Scientist: The target is a toxin from Flavobacteriaceae: MSKYVLAQEAENDIEEIFEFGEYKFGKAQAISYLIQMEEYFVLLAENPGIGKKRNEIKEGLFSLPYVSHIIFYRILENHIRIVRVLYGGRDLVRFLK

The starting binder is a nanobody, numbered sequentially along its chain: EVQLVESGGGLVQPGGSLTLSCAASGSTDNIIYSAWYRQAPGKKRELVAGINAYDDTNYADSVKGRFTISRDNAKNSVYLQMNSLRAEDTAVYYCAVILKLAPKLRHWGQGTLVTVSS

A model of the two together, with the target as the first chain:
């Protein structure tokens, strides 16, 4: 049973990713990128242990790279919460505190 | 493709120990997650322990402190050391992996029976 929820900040991150992708690569490619990204959310919900433990950033945080972005999530009792989706070149500590 | 062969199951007394092994062959470079599941009669298959590409491990609460998952990349093998076994650990144990190129599909071994009984 796969369950994930998006934090508001993650929803905002995804909207920015779509808008940038639509501008740079076109709508079809931007949609495809997001569809594949959602498949990774489902994968993580079903297998939360795939991601790297990131307690050095924040206790209980996990991450998984997705193409040029990094998916950050927390594991809860009956679901995962996607907390951010950030471009891999950013200062992750700054954006996650 | 990847093929998984489990071994090490058997009959053991309560309080005893067993080591399960899962040997992977084929396209093993693409494995991003390896895990042991178990299924007791009449129950759903449940995750017991997992190990990811970063050597982070995770365990079901019911086995934490008693079971240890480990990996030997040179042998393409994953192990489950089971200590302090209890009757409720009786189940068929399955090795499973997730591949990077096919993340929607979990590849399963055939299962190995563990029976904990006096």
């Amino acid at each position: 049973m796969s369950k994930y929820v998006l934090a508001q900040e993650a929803e905002n991150d995804i909207e920015e990713i779509f808008e940038f992708g639509e501008y740079k690569f076109g709508k079809a490619q931007a949609i495809s990128y997001l569809i594949q990204m959602e498949e990774y959310f489902v994968l993580l919900a079903e297998n939360p242990g795939i991601g790297k433990k990131r307690n050095e950033i924040k206790e209980g945080l996990f991450s998984l790279p997705y193409v040029s972005h990094i998916i950050f999530y927390r594991i809860l009792e009956n679901h995962i919460r996607i907390v951010r989706v950030l471009y891999g070149g950013r200062d992750l500590v700054r954006f996650l505190k | 493709e990847v093929q998984l062969v489990e071994s090490g199951g058997g009959l053991v007394q309560p309080g005893g120990s067993l080591t399960l092994s899962c040997a992977a062959s084929g396209s093993t470079d693409n494995i991003i997650y390896s895990a042991w599941y178990r299924q007791a009669p009449g129950k759903k298959r449940e995750l017991v322990a997992g190990i990811n590409a970063y050597d982070d491990t995770n365990y079901a609460d019911s086995v934490k402190g008693r079971f240890t998952i480990s990996r030997d990349n040179a042998k393409n093998s994953v192990y489950l050391q089971m200590n302090s076994l209890r009757a409720e650990d009786t189940a068929v144990y399955y090795c499973a992996v997730i591949l990077k190129l096919a993340p929607k599909l979990r590849h399963w071994g055939q299962g190995t029976l563990v029976t904990v009984s006096s």

Colleague: Every structure and outcome here reflects a computed prediction of the interface, not a laboratory measurement.

Scientist: The first candidate carries Y54Q and D56W in the binder's CDR2 loop. Y54 rests against target G51 and K52, while D56 touches target K53 and hydrogen-bonds to its backbone. True or false: these replacements make it a weaker binder.

Colleague: True, it is predicted to be weaker, so the starting design remains our reference. No reliable pose emerges. Losing the ring or the backbone bond could be responsible, as could the bulk of tryptophan.

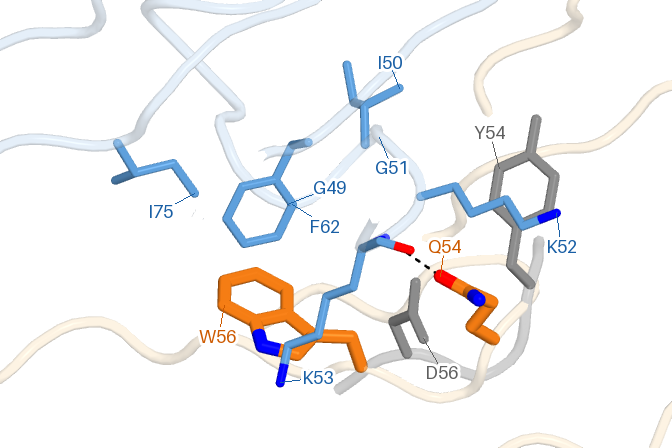
Y54Q and D56W near target G51, K52 and K53, with old side chains gray, new ones orange and target residues blue. These views use one predicted model apiece and draw its polar contacts as dashes; a bond that most other predictions lack is treated as absent in the text.

Scientist: Binder D56 holds the target's K53 backbone, and I98 in CDR3 touches target L43, N47 and I50. Would D56E with I98V strengthen the grip?

Colleague: Yes, predicted binding strengthens, and this becomes the reference. E56 keeps the backbone bond and lies along both target K52 and K53, while V98 touches only L43. Binder Y33 gains target N47, though Y54 loses target G51 and K104 loses its salt bridge to target E39. Glutamate's extra reach may suit the lysines, but neither replacement is tested alone.

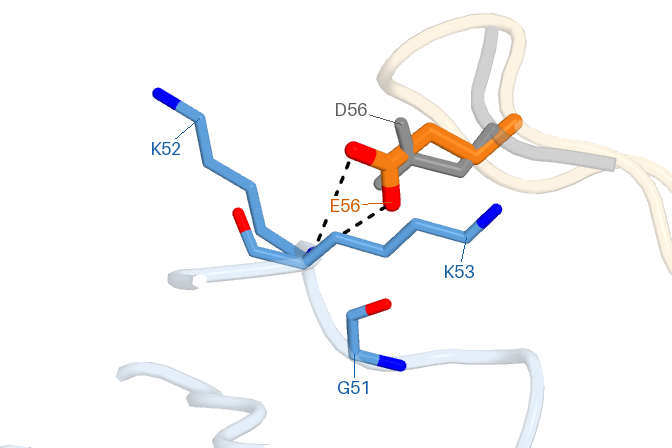
D56E beside target G51, K52 and K53.

Scientist: Next come P103M and R106M in CDR3. In the reference, P103 touches target Y40 and R106 forms a salt bridge with target E46. Can you say whether the binder attaches better afterward?

Colleague: Yes, it is predicted to attach better, and both replacements carry forward. M103 has no consistent partner and M106 only grazes target L43 and N47, but binder L105 now settles against target Y40. The loop may sit more favorably, though the methionines' own contacts don't explain the gain.

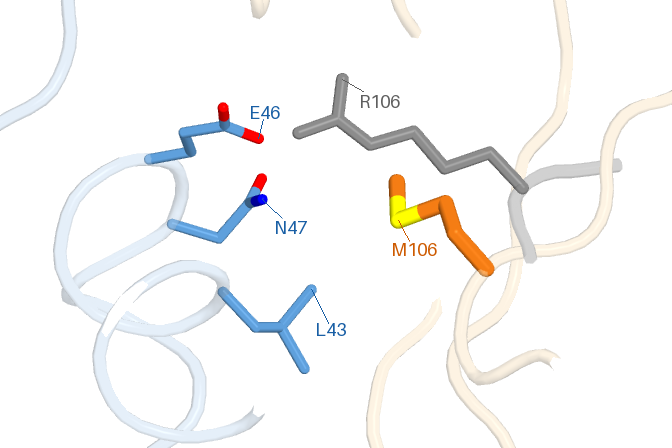
R106M near target L43, E46 and N47.

Scientist: Binder Y33 in CDR1 covers target N47, G49 and I50, and V98 meets target L43. True or false: Y33L with V98I weakens binding.

Colleague: True, predicted binding is far weaker, with no dependable placement on the target. The starting design accommodates isoleucine at 98, so suspicion falls more on Y33L. Leucine probably cannot cover that surface as a broad, flat ring does.

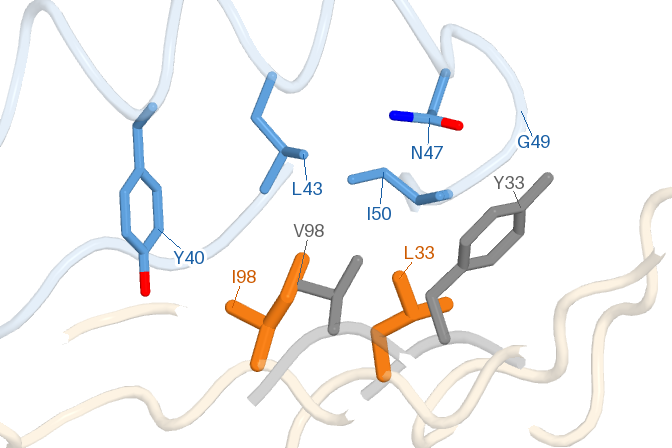
Y33L and V98I with target Y40, L43, N47, G49 and I50.

Scientist: Binder E56 lies along target K52 and K53, and N58 just brushes target G49. Would E56N with N58H tighten the hold?

Colleague: No, the modelled hold weakens sharply and the pose is uncertain. Asparagine is shorter than glutamate and neutral, which may suit these lysines poorly, though the larger histidine could also interfere.

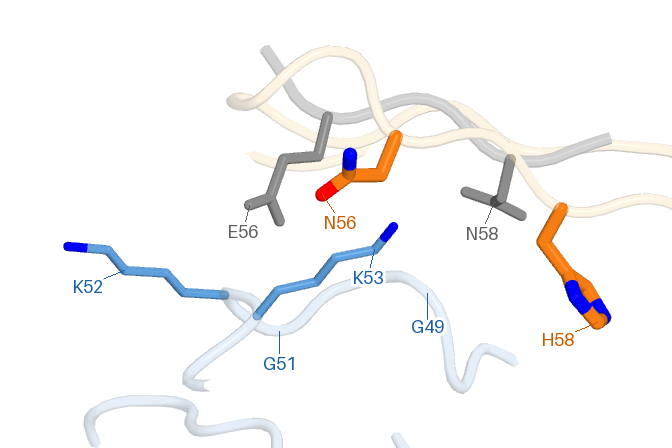
E56N and N58H near target G49, K52 and K53.

Scientist: Take Y54R with E56D. Both old residues touch target K52, and E56 also bonds to the K53 backbone. Does the binder attach better than before?

Colleague: No, it is expected to attach much less well, and its position is unresolved. Arginine would bring positive charge toward the target's lysines just as the neighboring acid gets shorter, plausibly a poor combination.

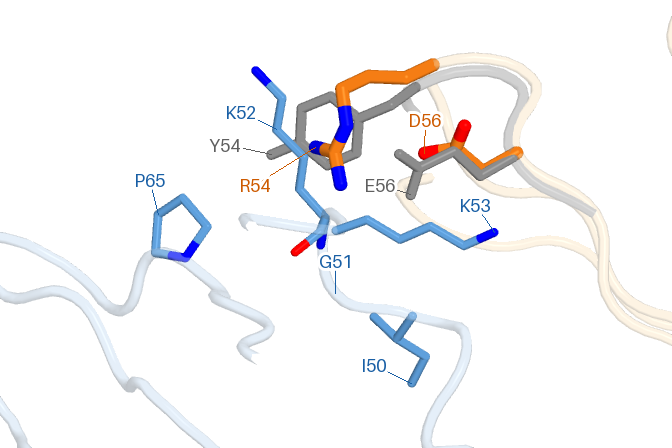
Y54R and E56D laid onto the reference pose, near target G51, K52 and K53.

Scientist: Now E56D, beside those lysines, comes with A102S in CDR3, where alanine skims target Q36. True or false: this makes a weaker binder.

Colleague: True, it is computed to be weaker. S102 still skims Q36, while D56 touches target K53 but loses the backbone bond and the K52 contact. That suggests side-chain length matters even when charge is preserved, although serine may contribute.

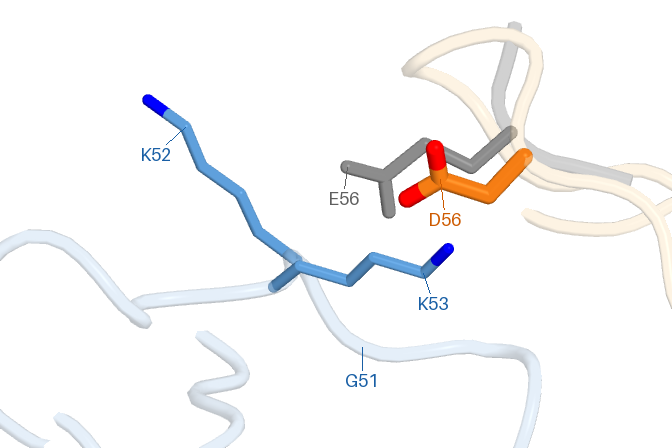
E56D alongside target G51, K52 and K53.

Scientist: Binder N52 in CDR2 hydrogen-bonds to the backbone of target G49 and G51 and leans on I50, while E56 holds target K52 and K53. Would N52F with E56T strengthen the grip?

Colleague: No, predicted binding stays roughly where it was, and the reference stands. The pose is different, however: F52 meets target K27 and I31, and T56 meets K27. Phenylalanine's side chain cannot make asparagine's hydrogen bonds, which may encourage the move. The result therefore doesn't show that the original site tolerates these replacements.

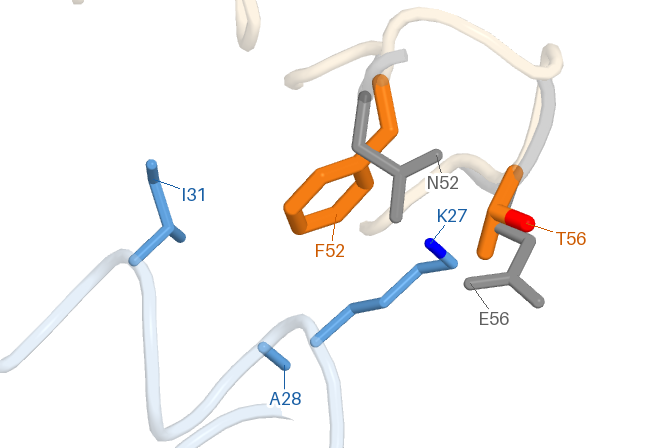
N52F and E56T near target K27, A28 and I31, with the reference binder laid onto the candidate's pose.

Scientist: Consider Y33D with N58F. Y33 spans target N47, G49 and I50, and N58 hardly reaches G49. True or false: binding gets weaker.

Colleague: True, far weaker in the prediction, and no convincing complex forms. A small, charged aspartate is probably a poor cover for the target's nonpolar I50. The phenylalanine's share of the effect is unknown.

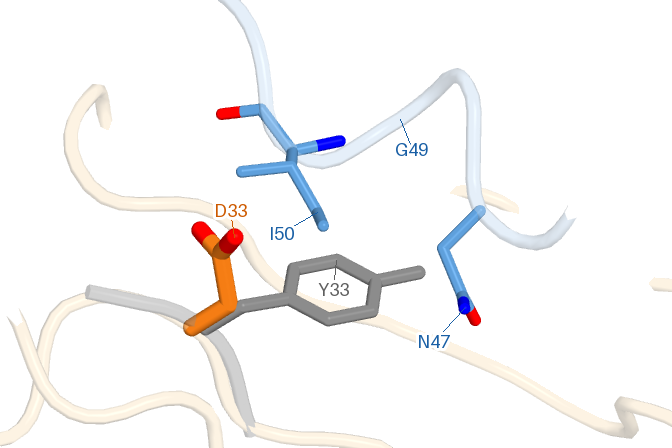
Y33D laid onto the reference pose, beside target N47, G49 and I50.

Scientist: Binder L101 in CDR3 nestles against target Y66, and its backbone hydrogen-bonds to target Y40. Would L101I, together with E56D at the lysine pair, improve the hold?

Colleague: No, the predicted hold is much weaker. I101 makes no lasting contact, while D56 keeps the bond to target K53 but misses K52. Binder L105 leaves target Y40 and L43, M103 takes its place, and binder Y54 regains target G51. Isoleucine branches closer to the backbone than leucine, which may unseat CDR3.

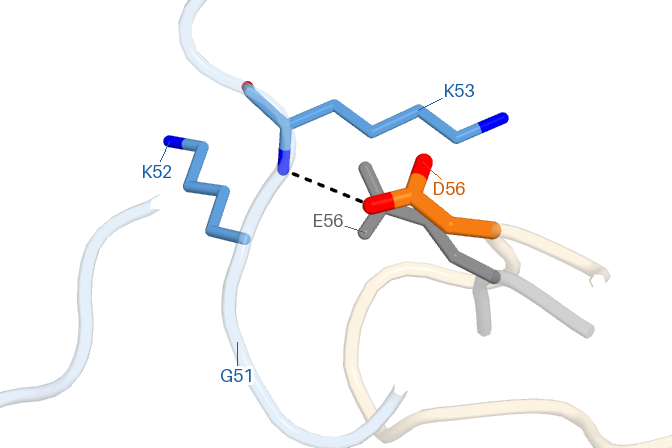
E56D, from the candidate with L101I, near target G51, K52 and K53.

Scientist: Suppose E56D comes with L101G instead, removing the side chain that meets target Y66. Can you say whether that attaches better than the reference?

Colleague: No, it is modelled to attach far less well. G101 only brushes target Y40, and D56 touches K53 without the hydrogen bond. Both candidates altering L101 lose more than E56D with A102S does, suggesting that leucine's fit against the aromatic surface matters.

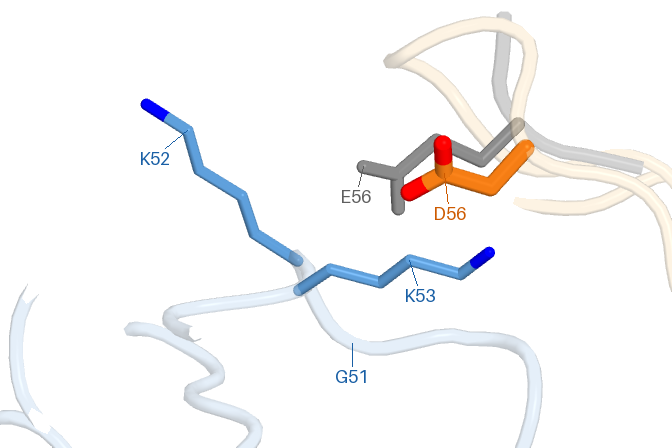
E56D, from the candidate with L101G, near target G51, K52 and K53.

Scientist: Binder L105 in CDR3 sits on the target's helical E39, Y40 and L43, and Y33 covers target N47, G49 and I50. True or false: Y33V with L105S weakens the binder.

Colleague: True, computed binding drops steeply, leaving no trustworthy pose. Both replacements shrink a side chain that contacts the target, and serine is also polar, so lost hydrophobic contact at either site is a likely cause.

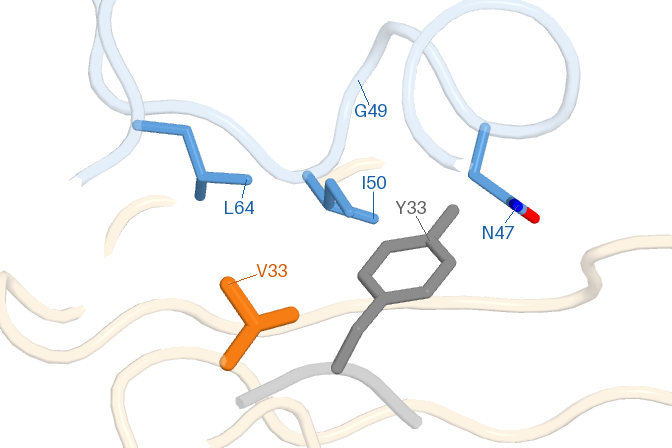
Y33V with target N47, G49, I50 and L64.

Scientist: Binder I32 in CDR1 touches target I50, and Y54 lies against target K52. Would I32L with Y54L strengthen binding?

Colleague: No, predicted binding weakens greatly, and the binder cannot be placed with confidence. Both positions stay hydrophobic, so shape may be what counts, whether isoleucine's branching or a flat ring along the lysine's carbon chain.

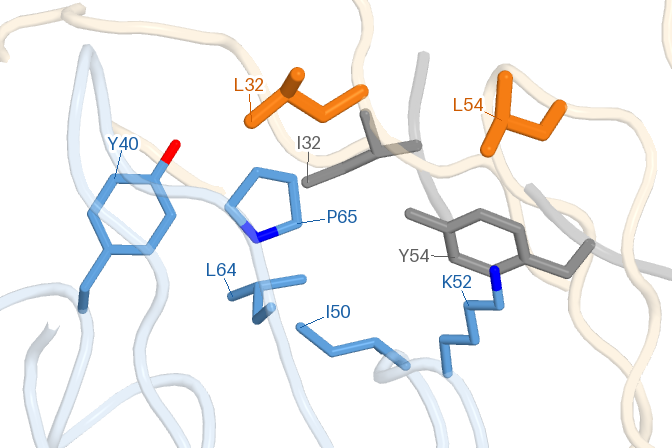
I32L and Y54L among target I50, K52, L64 and P65.

Scientist: Y54V also removes the ring at target K52, and it comes with M106L, where methionine lightly touches target L43 and N47. Does this candidate attach better?

Colleague: No, it is expected to attach much less well, with no settled pose. Since M106 makes so little contact, losing the tyrosine is the likelier cause, though the pair doesn't isolate it.

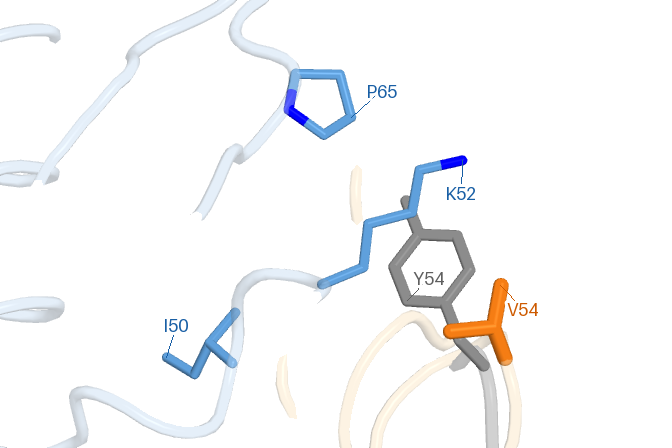
Y54V near target I50, K52 and P65.

Scientist: Binder T57 in CDR2 has no regular target contact, and K100 in CDR3 just grazes target Y40. True or false: T57L with K100Y makes a weaker binder.

Colleague: False, it is predicted to be stronger and becomes the reference. Y100 presses against target Y40 and hydrogen-bonds to the V67 backbone, and binder L101 gains packing against both. L57 still has no stable partner. Tyrosine's combination of a ring and a polar tip plausibly suits this patch, although an indirect effect of L57 remains possible.

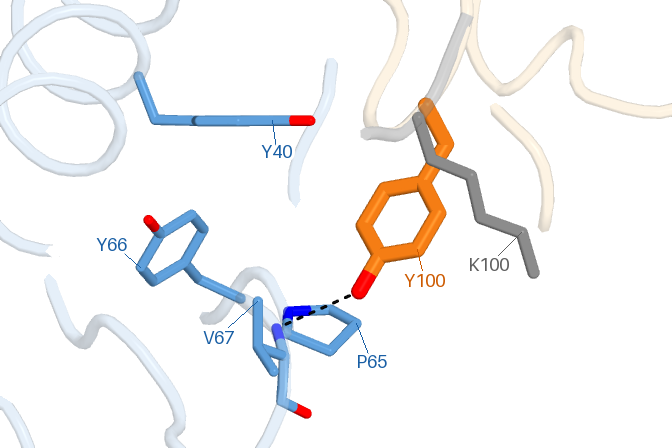
K100Y with target Y40, P65, Y66 and V67.

Scientist: In this reference, binder Y54 still rests on target K52, and N58 skims target G49. Would Y54R with N58R strengthen the grip?

Colleague: No, the modelled grip is far weaker, so neither is kept. R54 still touches target K52, but puts like charges close together. R58 reaches target I75, and binder L101 loses target V67. Repulsion probably adds to the cost of removing the ring, since candidates with neutral replacements at 54 also fare worse.

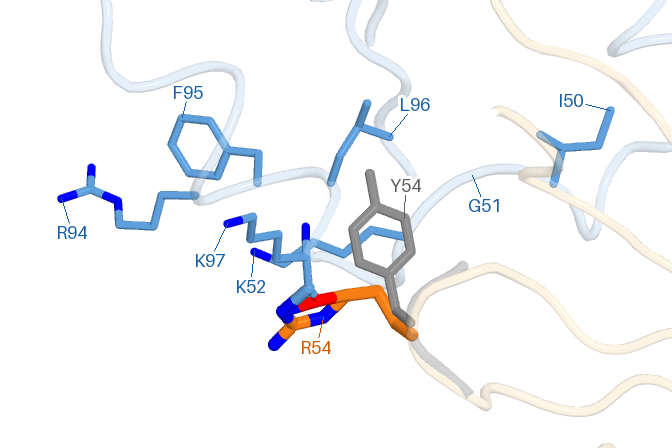
Y54R with target I50, G51, K52 and R94 through K97.

Scientist: Which design ranks highest overall?

Colleague: The one carrying D56E, T57L, I98V, K100Y, P103M and R106M. It ranks far above the start, and its predicted interface is confident: EVQLVESGGGLVQPGGSLTLSCAASGSTDNIIYSAWYRQAPGKKRELVAGINAYDELNYADSVKGRFTISRDNAKNSVYLQMNSLRAEDTAVYYCAVVLYLAMKLMHWGQGTLVTVSS

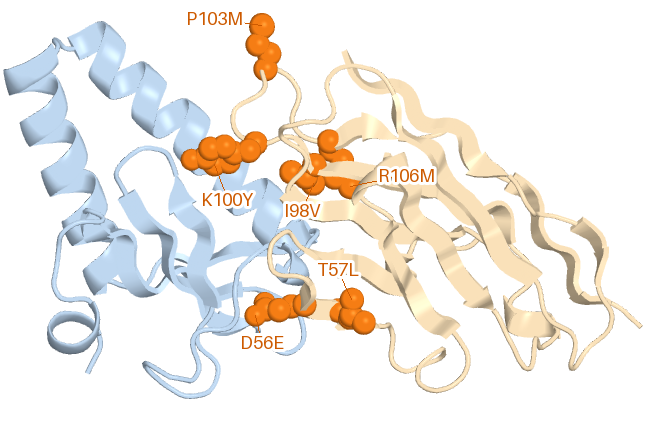
The whole final complex, with the target pale blue, the binder pale orange and side chains that differ from the start as orange spheres.

Scientist: What does this target want from a binder?

Colleague: The predictions favor covering two neighboring patches. Along target N47 to K53, they favor binder I32 and the Y33 ring against target I50, and a small polar N52 bonding to the target's backbone. An aromatic Y54 and a long, acidic E56 suit the target's lysines, while framework Y37 hydrogen-bonds to target N47.

Around target Y40, L43, Y66 and V67, they favor a hydrophobic CDR3 face, with compact V98, leucines at 101 and 105, and a tyrosine at 100 that both packs and bonds to backbone. Binder L57, M103 and M106 are retained without a clear contact role.

Because the replacements come in pairs, these individual preferences are inferences. With that limit, the predictions favor designs that avoid removing the rings at binder 33 and 54, shortening 56, reshaping 101, making 105 small and polar, or placing positive charge beside target K52.